Point mutations in a nanobody against an E3 ubiquitin-protein ligase

The target, an E3 ubiquitin-protein ligase or part of one: MANDSCCICLDDFSSTLHDVKELKCKHKFHVHCIEQALKQKSFCPMCNTPVGAPCGNQPIGGRMTWSMNNRIHLPGYDNFGAIVIRYSFSGGTQQHNHPHPGQRYSGTTRIAYLPDSHEGQEVLALLTRAFDARLIFTVGRSITSGRDNQITWNDIHHKTRTHGGAHGYGYPDPEYLKRVKEDLRAKGIY

The starting nanobody: QVQLVESGGGVVQAGGSLRLSCAASGSIDDANILAWYRQAPGNVRRLVAAIEVLTGYTNYEDSVRGRFTISRDNAENTVSLQMNSLKPEDTAIYYCNVQFDNPGDPDPIDSWGQGTQVTVSS

Co-folded model of the target and the binder:
Amino acid sequence: MANDSCCICLDDFSSTLHDVKELKCKHKFHVHCIEQALKQKSFCPMCNTPVGAPCGNQPIGGRMTWSMNNRIHLPGYDNFGAIVIRYSFSGGTQQHNHPHPGQRYSGTTRIAYLPDSHEGQEVLALLTRAFDARLIFTVGRSITSGRDNQITWNDIHHKTRTHGGAHGYGYPDPEYLKRVKEDLRAKGIY
Amino acid sequence: QVQLVESGGGVVQAGGSLRLSCAASGSIDDANILAWYRQAPGNVRRLVAAIEVLTGYTNYEDSVRGRFTISRDNAENTVSLQMNSLKPEDTAIYYCNVQFDNPGDPDPIDSWGQGTQVTVSS
Repeated sequence: MANDSCCICLDDFSSTLHDVKELKCKHKFHVHCIEQALKQKSFCPMCNTPVGAPCGNQPIGGRMTWSMNNRIHLPGYDNFGAIVIRYSFSGGTQQHNHPHPGQRYSGTTRIAYLPDSHEGQEVLALLTRAFDARLIFTVGRSITSGRDNQITWNDIHHKTRTHGGAHGYGYPDPEYLKRVKEDLRAKGIY
Repeated sequence: QVQLVESGGGVVQAGGSLRLSCAASGSIDDANILAWYRQAPGNVRRLVAAIEVLTGYTNYEDSVRGRFTISRDNAENTVSLQMNSLKPEDTAIYYCNVQFDNPGDPDPIDSWGQGTQVTVSS
């Protein structure tokens, strides 16, 4: 006979006074304990697996489009064309999950590149889901200009140049597609 | 950063045309995106039109598609916005924007002009 206990409150699950909840990762908690923990951080307290649908604070009303261009060849993917990803945002007003609620931000447009390979198409699909989950951008301070209230890249890395290597946010970078999939998985997109 | 100077704004009757021009103090051959934004009174600055330097791909706000045309002239180091069939809703300050790669940062370097007023009377 095994008595499981809640790792949050340390009380035995055999108590008949408290309901038990099992997360998709199979870890168990008292309902009250896990509901309080998830209000603070939407991850399993035992294994750090994300709980619930991912959602970021990217501005509402952005647009993501892409096209294939078979005349662009990225170093390291010379036998493939490129996927050209285009992001655009109108300006708007910051919400409560932004640094300065009620203050405005201007619109922007951004470009990123993937190889038009099988793995590049896989990453495109994951980035589309991340964009819909509002994970690609945020509102914050531009490191370059020092200006507040700017739409900036979040922590899912993009290649914004076709060339210049890994240090230049471009190609070649043989590990990039692997790393960006790891970034996406850490955000619950897999 | 390059300096940008807009010209060609003014007052025009609805249905009329204007051509905006933006002259850059330095080369824009290495830019990523050349764009026009506009800001109506009491509103935020919004994208109107953009052209990608590498591909020539153009993108337009839905309300101006078919009426406005963005173009660039590499020899003159300029970007232009031809505005046809103007409506009172097009009244705004129009800003030129040039976006450059930043080799040490995935956020780009933006250069902005001071803006030129376009007023469309009914």

Residues are numbered sequentially along each chain, without an antibody numbering scheme. Every structure and effect described here came from computation, and none was confirmed by experiment.

The site combined strands and loops of the target. The nanobody's framework lay along the target stretch around Gly107, CDR1 covered target Thr109 and Ile111, and CDR2 met target Ile72, Arg86 and Tyr113. CDR3 reached target Arg110, Thr144, Trp153, Arg161 and Tyr169. Each mutant was compared with the parent, the best design up to that point, and a mutation was kept only if it improved on that parent.

The first mutation, Y57W, enlarged a CDR2 tyrosine that packed against the target's Arg86. Predicted affinity was lower. Tryptophan lay against the same arginine without finding another partner, so its extra bulk may have been a poorer fit.

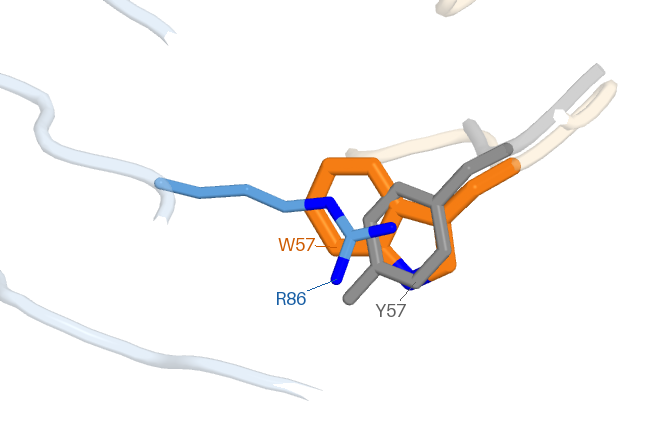
Y57W beside target Arg86, with the old side chain in gray, the new one in orange and target residues in blue. In every panel, a dashed line is a polar contact in that particular model; some don't hold up in repeat predictions, and the text doesn't count them.

P106M replaced a CDR3 proline that rested on target Trp153 and Tyr169 and hydrogen-bonded to Trp153 through its backbone. The mutation was predicted to be harmless, but brought no gain and was not kept. Methionine preserved those contacts and also reached target His157 and His158, a reminder that added contact need not mean improvement.

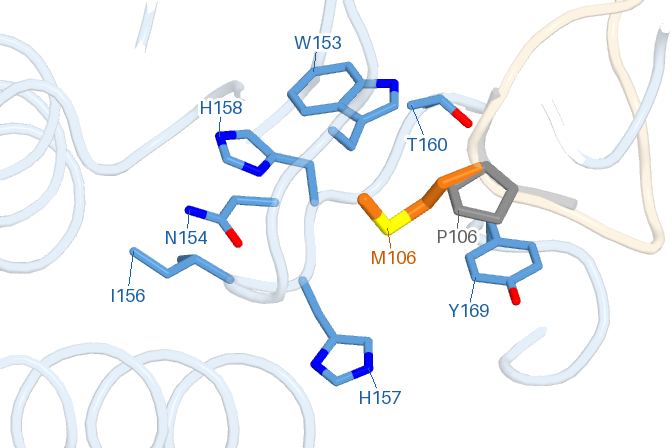
P106M among target Trp153, His157, His158 and Tyr169.

In CDR3, D105P removed an aspartate that hydrogen-bonded to the target's Thr144. This was predicted to be harmful. Proline packed on target Tyr169 and binder Asn32 settled on target Ile111, but binder Asp107 lost its hydrogen bond to the target's Trp153 backbone. Proline restricts backbone geometry and may have strained the loop.

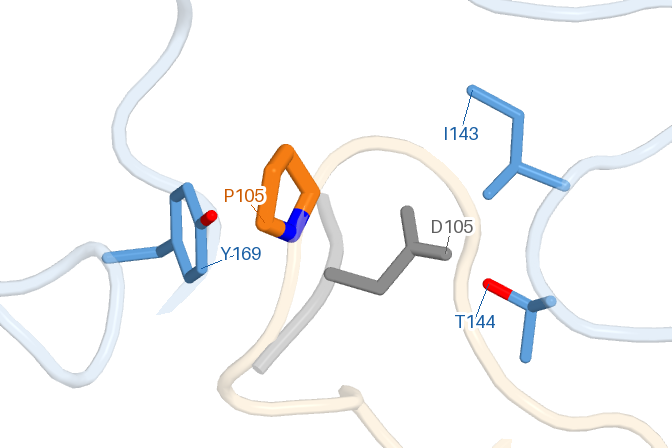
D105P with target Ile143, Thr144 and Tyr169.

P103H changed a CDR3 proline that only grazed target Arg161, His167, Gly168 and Tyr169. The mutant had lower predicted affinity. Histidine stayed just as peripheral, while binder Asp105 and Asp107 picked up contacts with target Ile143 and Asp107 lost its bond to target Trp153. Pro103 may therefore have mattered for loop shape.

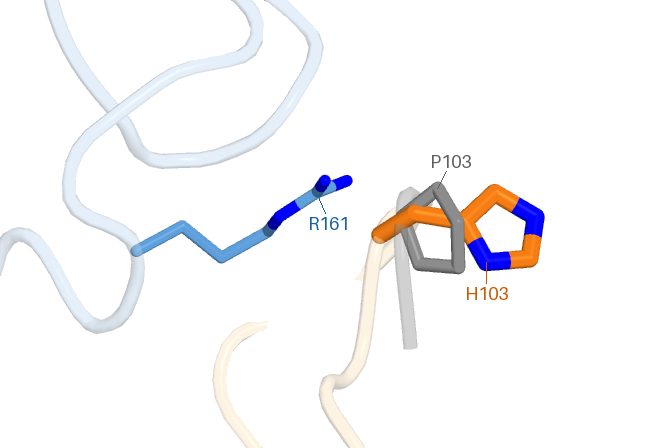
P103H near target Arg161.

Asn32 of CDR1 made only glancing contact with target Ile111 and Thr160. With N32P, predicted affinity fell. Proline did pack on target Ile111, but distant contacts shifted, with framework Val44 trading target Gly91 and Gly92 for Tyr105 and Ser106. The rigid residue may have altered how the whole nanobody sat.

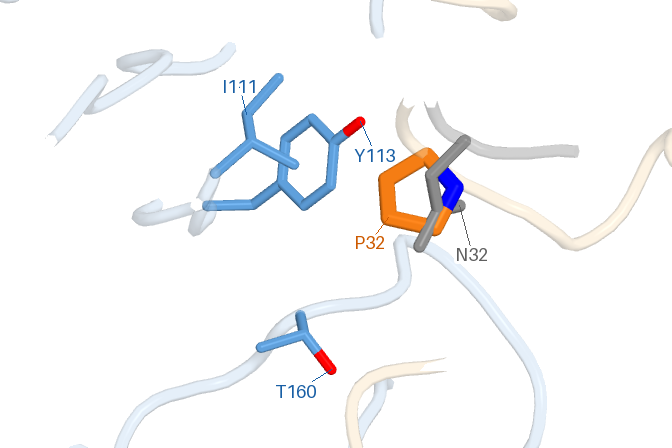
N32P with target Ile111, Tyr113 and Thr160.

D107L targeted a CDR3 aspartate that formed a salt bridge with target Arg110, packed on target Thr152 and hydrogen-bonded to the target's Trp153 backbone. The change was predicted to be harmful. Leucine packed against target Ser142, Ile143 and Thr152, but nonpolar contact apparently could not replace the lost polar interactions.

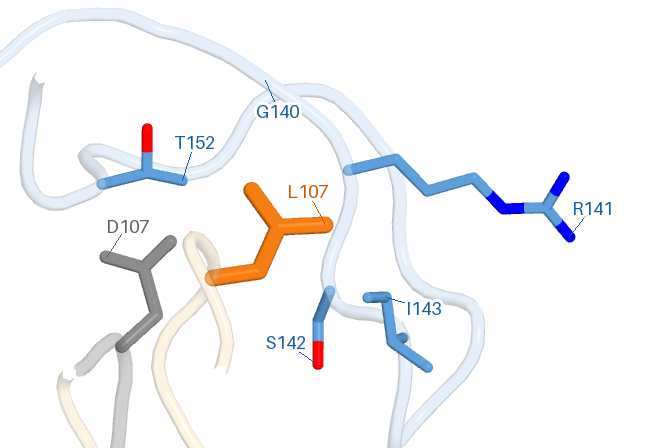
D107L with target Ser142, Ile143 and Thr152, the old binder superimposed on the new pose.

G104D added an acidic side chain to CDR3, where glycine had just brushed the target's Tyr169. Predicted affinity was higher, and this mutant became the parent. Aspartate had the same marginal contact, so direct interactions did not explain the gain. Replacing a flexible glycine may have steadied the loop.

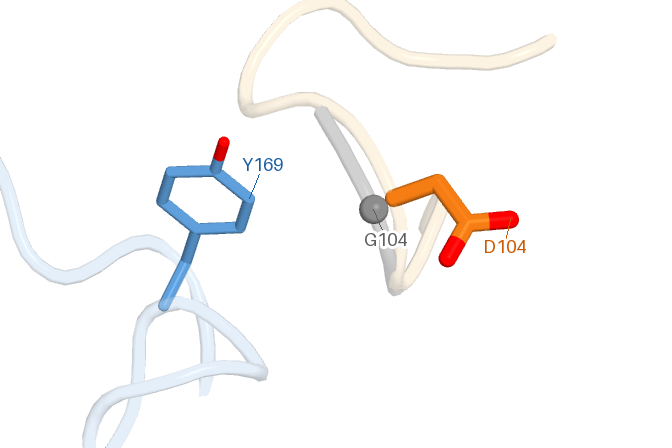
G104D near target Tyr169.

In this parent, binder Asp107 paired with target Arg110, packed on target Thr152 and bonded to target Thr144 through its backbone. D107E lengthened the side chain while keeping its charge, and predicted affinity dropped. Glutamate hydrogen-bonded to target Ser142 and still touched Thr152, but the salt bridge was gone. As with leucine, losing that pairing was a plausible cause, suggesting that length mattered alongside charge.

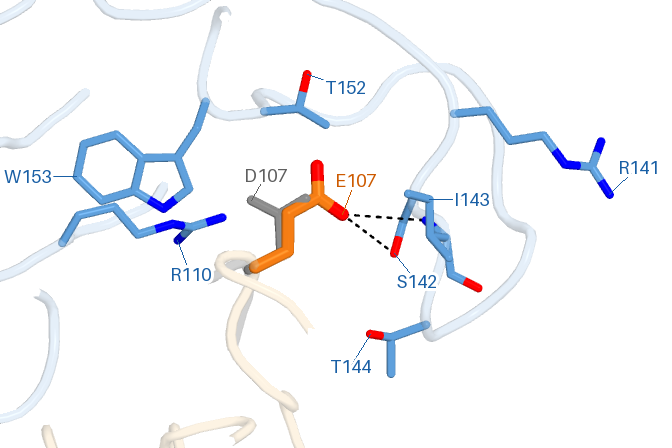
D107E with target Arg110, Ser142, Thr144 and Thr152.

P106L put a branched hydrophobic residue in place of the binder proline resting on target Trp153 and Tyr169. It was predicted to be harmful. Leucine packed on both rings but lost the backbone hydrogen bond to Trp153, perhaps because its branching displaced the main chain.

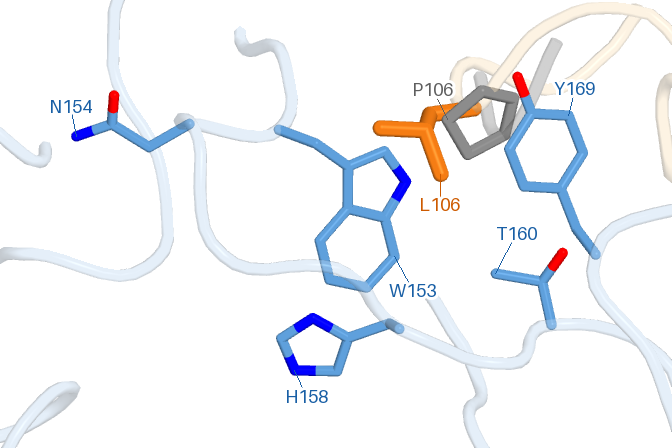
P106L with target Trp153, His158 and Tyr169.

P106Y offered an aromatic ring to those same partners of the proline. Here predicted affinity was much lower. Tyrosine packed on both and hydrogen-bonded to the target's His158 backbone, yet the bond to target Trp153 vanished again, and framework Tyr37 came away from target Thr108. The ring was probably too bulky to fit without disturbing the pose.

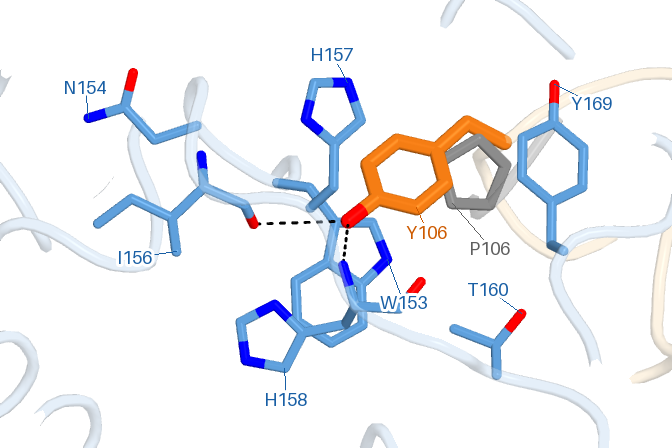
P106Y among target Trp153, His157, His158 and Tyr169.

N32F placed a large ring in CDR1, where asparagine now lightly touched target Ile111 and Tyr113. The mutation was predicted to be very harmful. Phenylalanine merely skimmed target Thr160 and Arg161, and binder Asp107 lost its backbone bond to target Thr144. The ring seemed to find no pocket and may have disturbed CDR3.

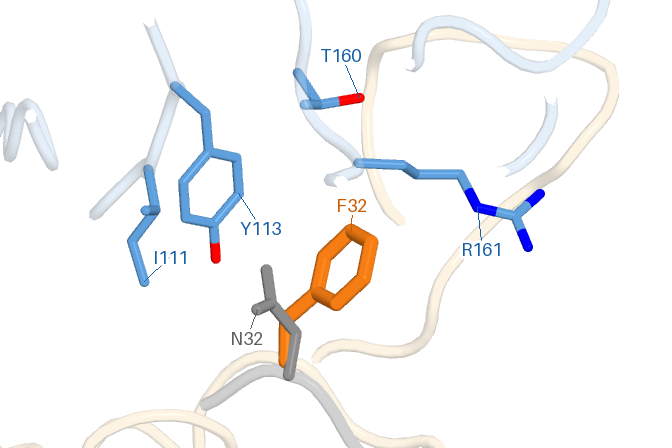
N32F with target Ile111, Tyr113, Thr160 and Arg161.

P106M was then made in the parent carrying Asp104, where the proline still met target Trp153 and Tyr169. This time it was predicted to be helpful, and it was carried forward. Unlike leucine and tyrosine, methionine retained the backbone bond to target Trp153 while packing on His157 and His158, probably because it is slender and flexible. These contacts matched those of the earlier, neutral attempt, so the benefit may have depended on Asp104.

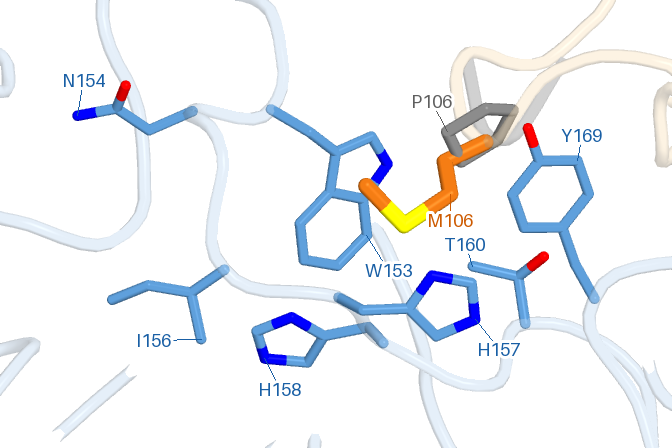
P106M in the Asp104 background, among target Trp153, His157, His158 and Tyr169.

D105S substituted a small, uncharged residue for the binder aspartate bonded to target Thr144. Predicted affinity rose, making this mutant the parent. Serine itself hardly touched the target, but binder Asp101 regained a salt bridge with target Arg161 seen in the starting design, and binder Met106 reached target Thr160. Binder Asp107 gave up its contacts with target Thr144, Thr152 and Trp153. Proline at 105 had also removed the bond to Thr144, so the difference may be that serine let the loop resettle.

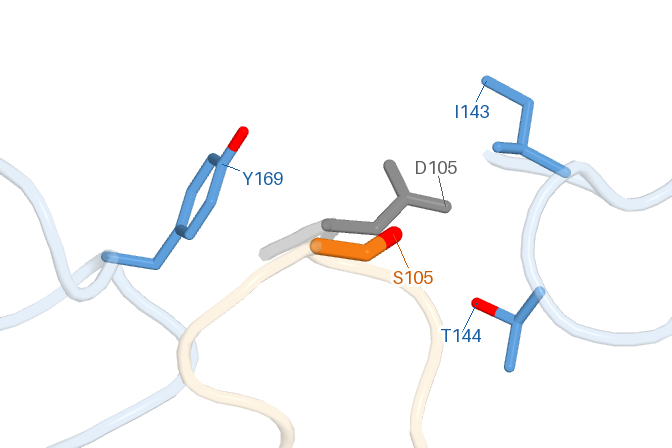
D105S with target Ile143, Thr144 and Tyr169.

By now binder Asn32 packed on target Ile111. N32I was predicted to be harmless, with no gain, and the parent stood. Isoleucine made no consistent contact with the target, which suggested that the asparagine's packing contributed little.

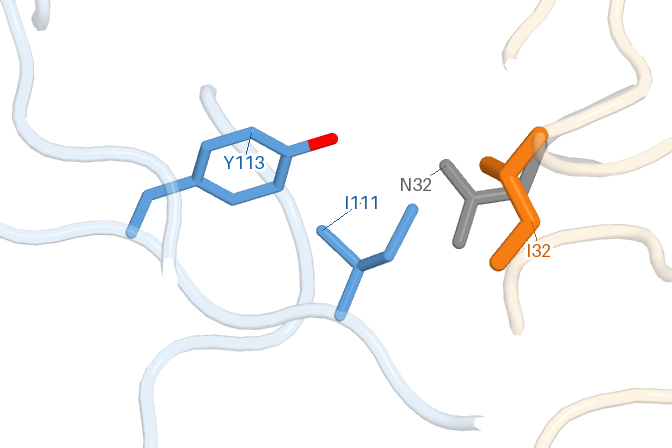
N32I near target Ile111 and Tyr113.

Y57R exchanged the CDR2 tyrosine lying on target Arg86 for a basic residue. Predicted affinity was far lower. The new arginine still packed there, but brought two positive charges together. Repulsion was the likely cost, along with the loss of an aromatic face suited to a guanidinium group.

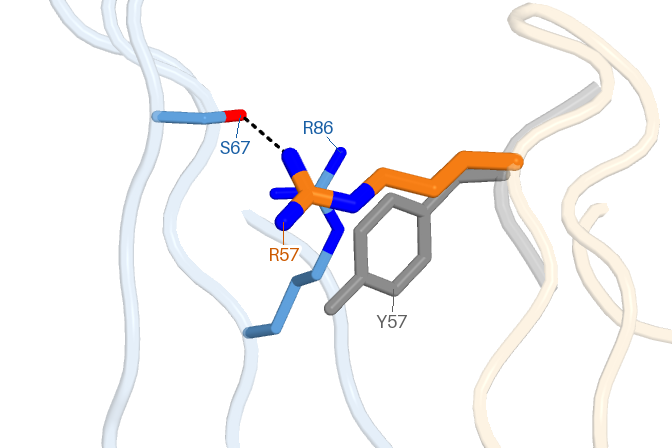
Y57R with target Ser67 and Arg86.

D101E extended the CDR3 aspartate that packed and formed a salt bridge with target Arg161. Predicted affinity was about the same, and the mutation was not adopted. Glutamate kept both interactions, so this pairing apparently tolerated either length.

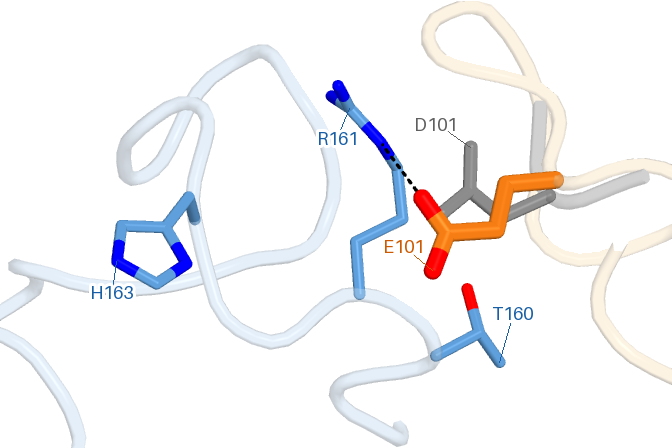
D101E with target Thr160, Arg161 and His163.

N32M gave a flexible hydrophobic side chain to the CDR1 position where asparagine touched target Ile111. It was predicted to be neutral, leaving the parent in place. Methionine packed on the same residue. Since isoleucine had done as well without that contact, the position seemed to accept moderate, non-cyclic side chains without rewarding them.

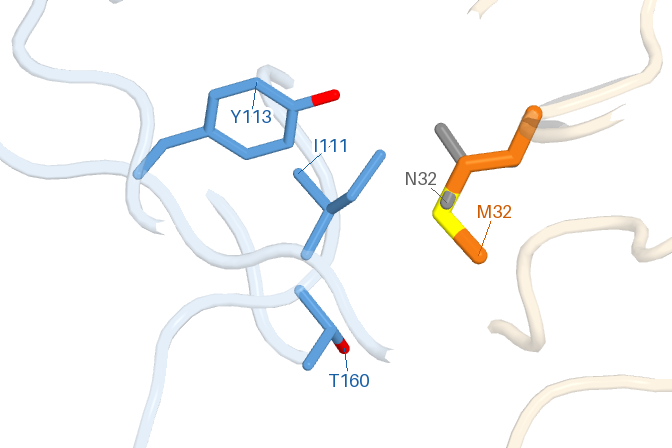
N32M with target Ile111, Tyr113 and Thr160.

Q99I replaced a CDR3 glutamine that hydrogen-bonded to the backbone of target Thr109. This was predicted to be strongly harmful. Isoleucine, whose side chain cannot hydrogen-bond, scarcely reached Thr109, and the backbone bond between framework Arg45 and target Gly107 also disappeared. The glutamine probably helped hold the nanobody in register along this strand.

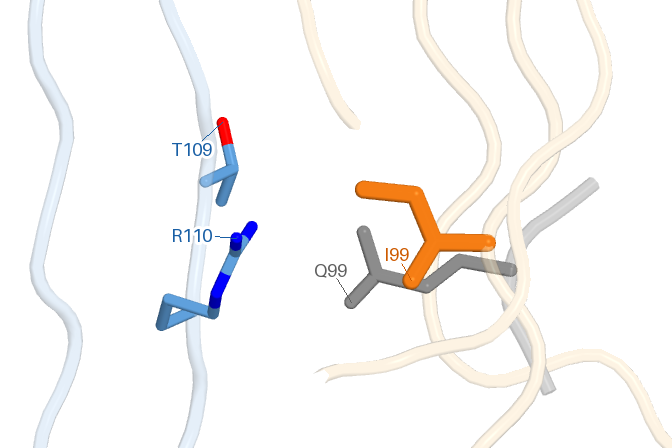
Q99I with target Thr109 and Arg110.

The best design carried G104D, D105S and P106M, adjacent mutations in CDR3. Its predicted affinity was much higher than that of the starting nanobody, and its interface was modelled with confidence.

Its sequence: QVQLVESGGGVVQAGGSLRLSCAASGSIDDANILAWYRQAPGNVRRLVAAIEVLTGYTNYEDSVRGRFTISRDNAENTVSLQMNSLKPEDTAIYYCNVQFDNPDSMDPIDSWGQGTQVTVSS

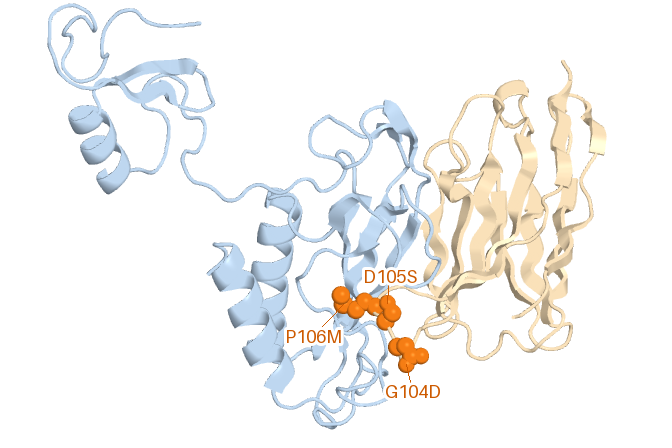
The final complex, with the target in pale blue, the nanobody in pale orange and the mutated side chains as orange spheres.

Against this target, the predictions favored a binder that held the strand at target Gly107 and Thr109 by hydrogen bonds, from the Arg45 backbone and a polar Gln99. They favored tyrosine at binder position 57 against target Arg86, which also paired with binder Glu52, and either acidic residue at 101 facing target Arg161. Binder Ile33 and Leu54 supplied nonpolar packing on target Ile111, Ile72 and Tyr113, though neither was varied. In CDR3, the preferred combination was proline at 103, aspartate at 104, a small serine at 105 and a flexible methionine at 106 that filled the target's aromatic patch while keeping the backbone bond to Trp153. Aspartate was preferred at 107 in the parents tested, although it had no firm target contact in the final model.

The predictions argued against positive charge or a larger ring beside target Arg86, leucine or tyrosine at binder position 106, proline at 32 or 105, phenylalanine at 32, and a nonpolar replacement for Gln99. New packing generally failed to pay when it came at the cost of an existing hydrogen bond to the target's Trp153 or of a shifted pose.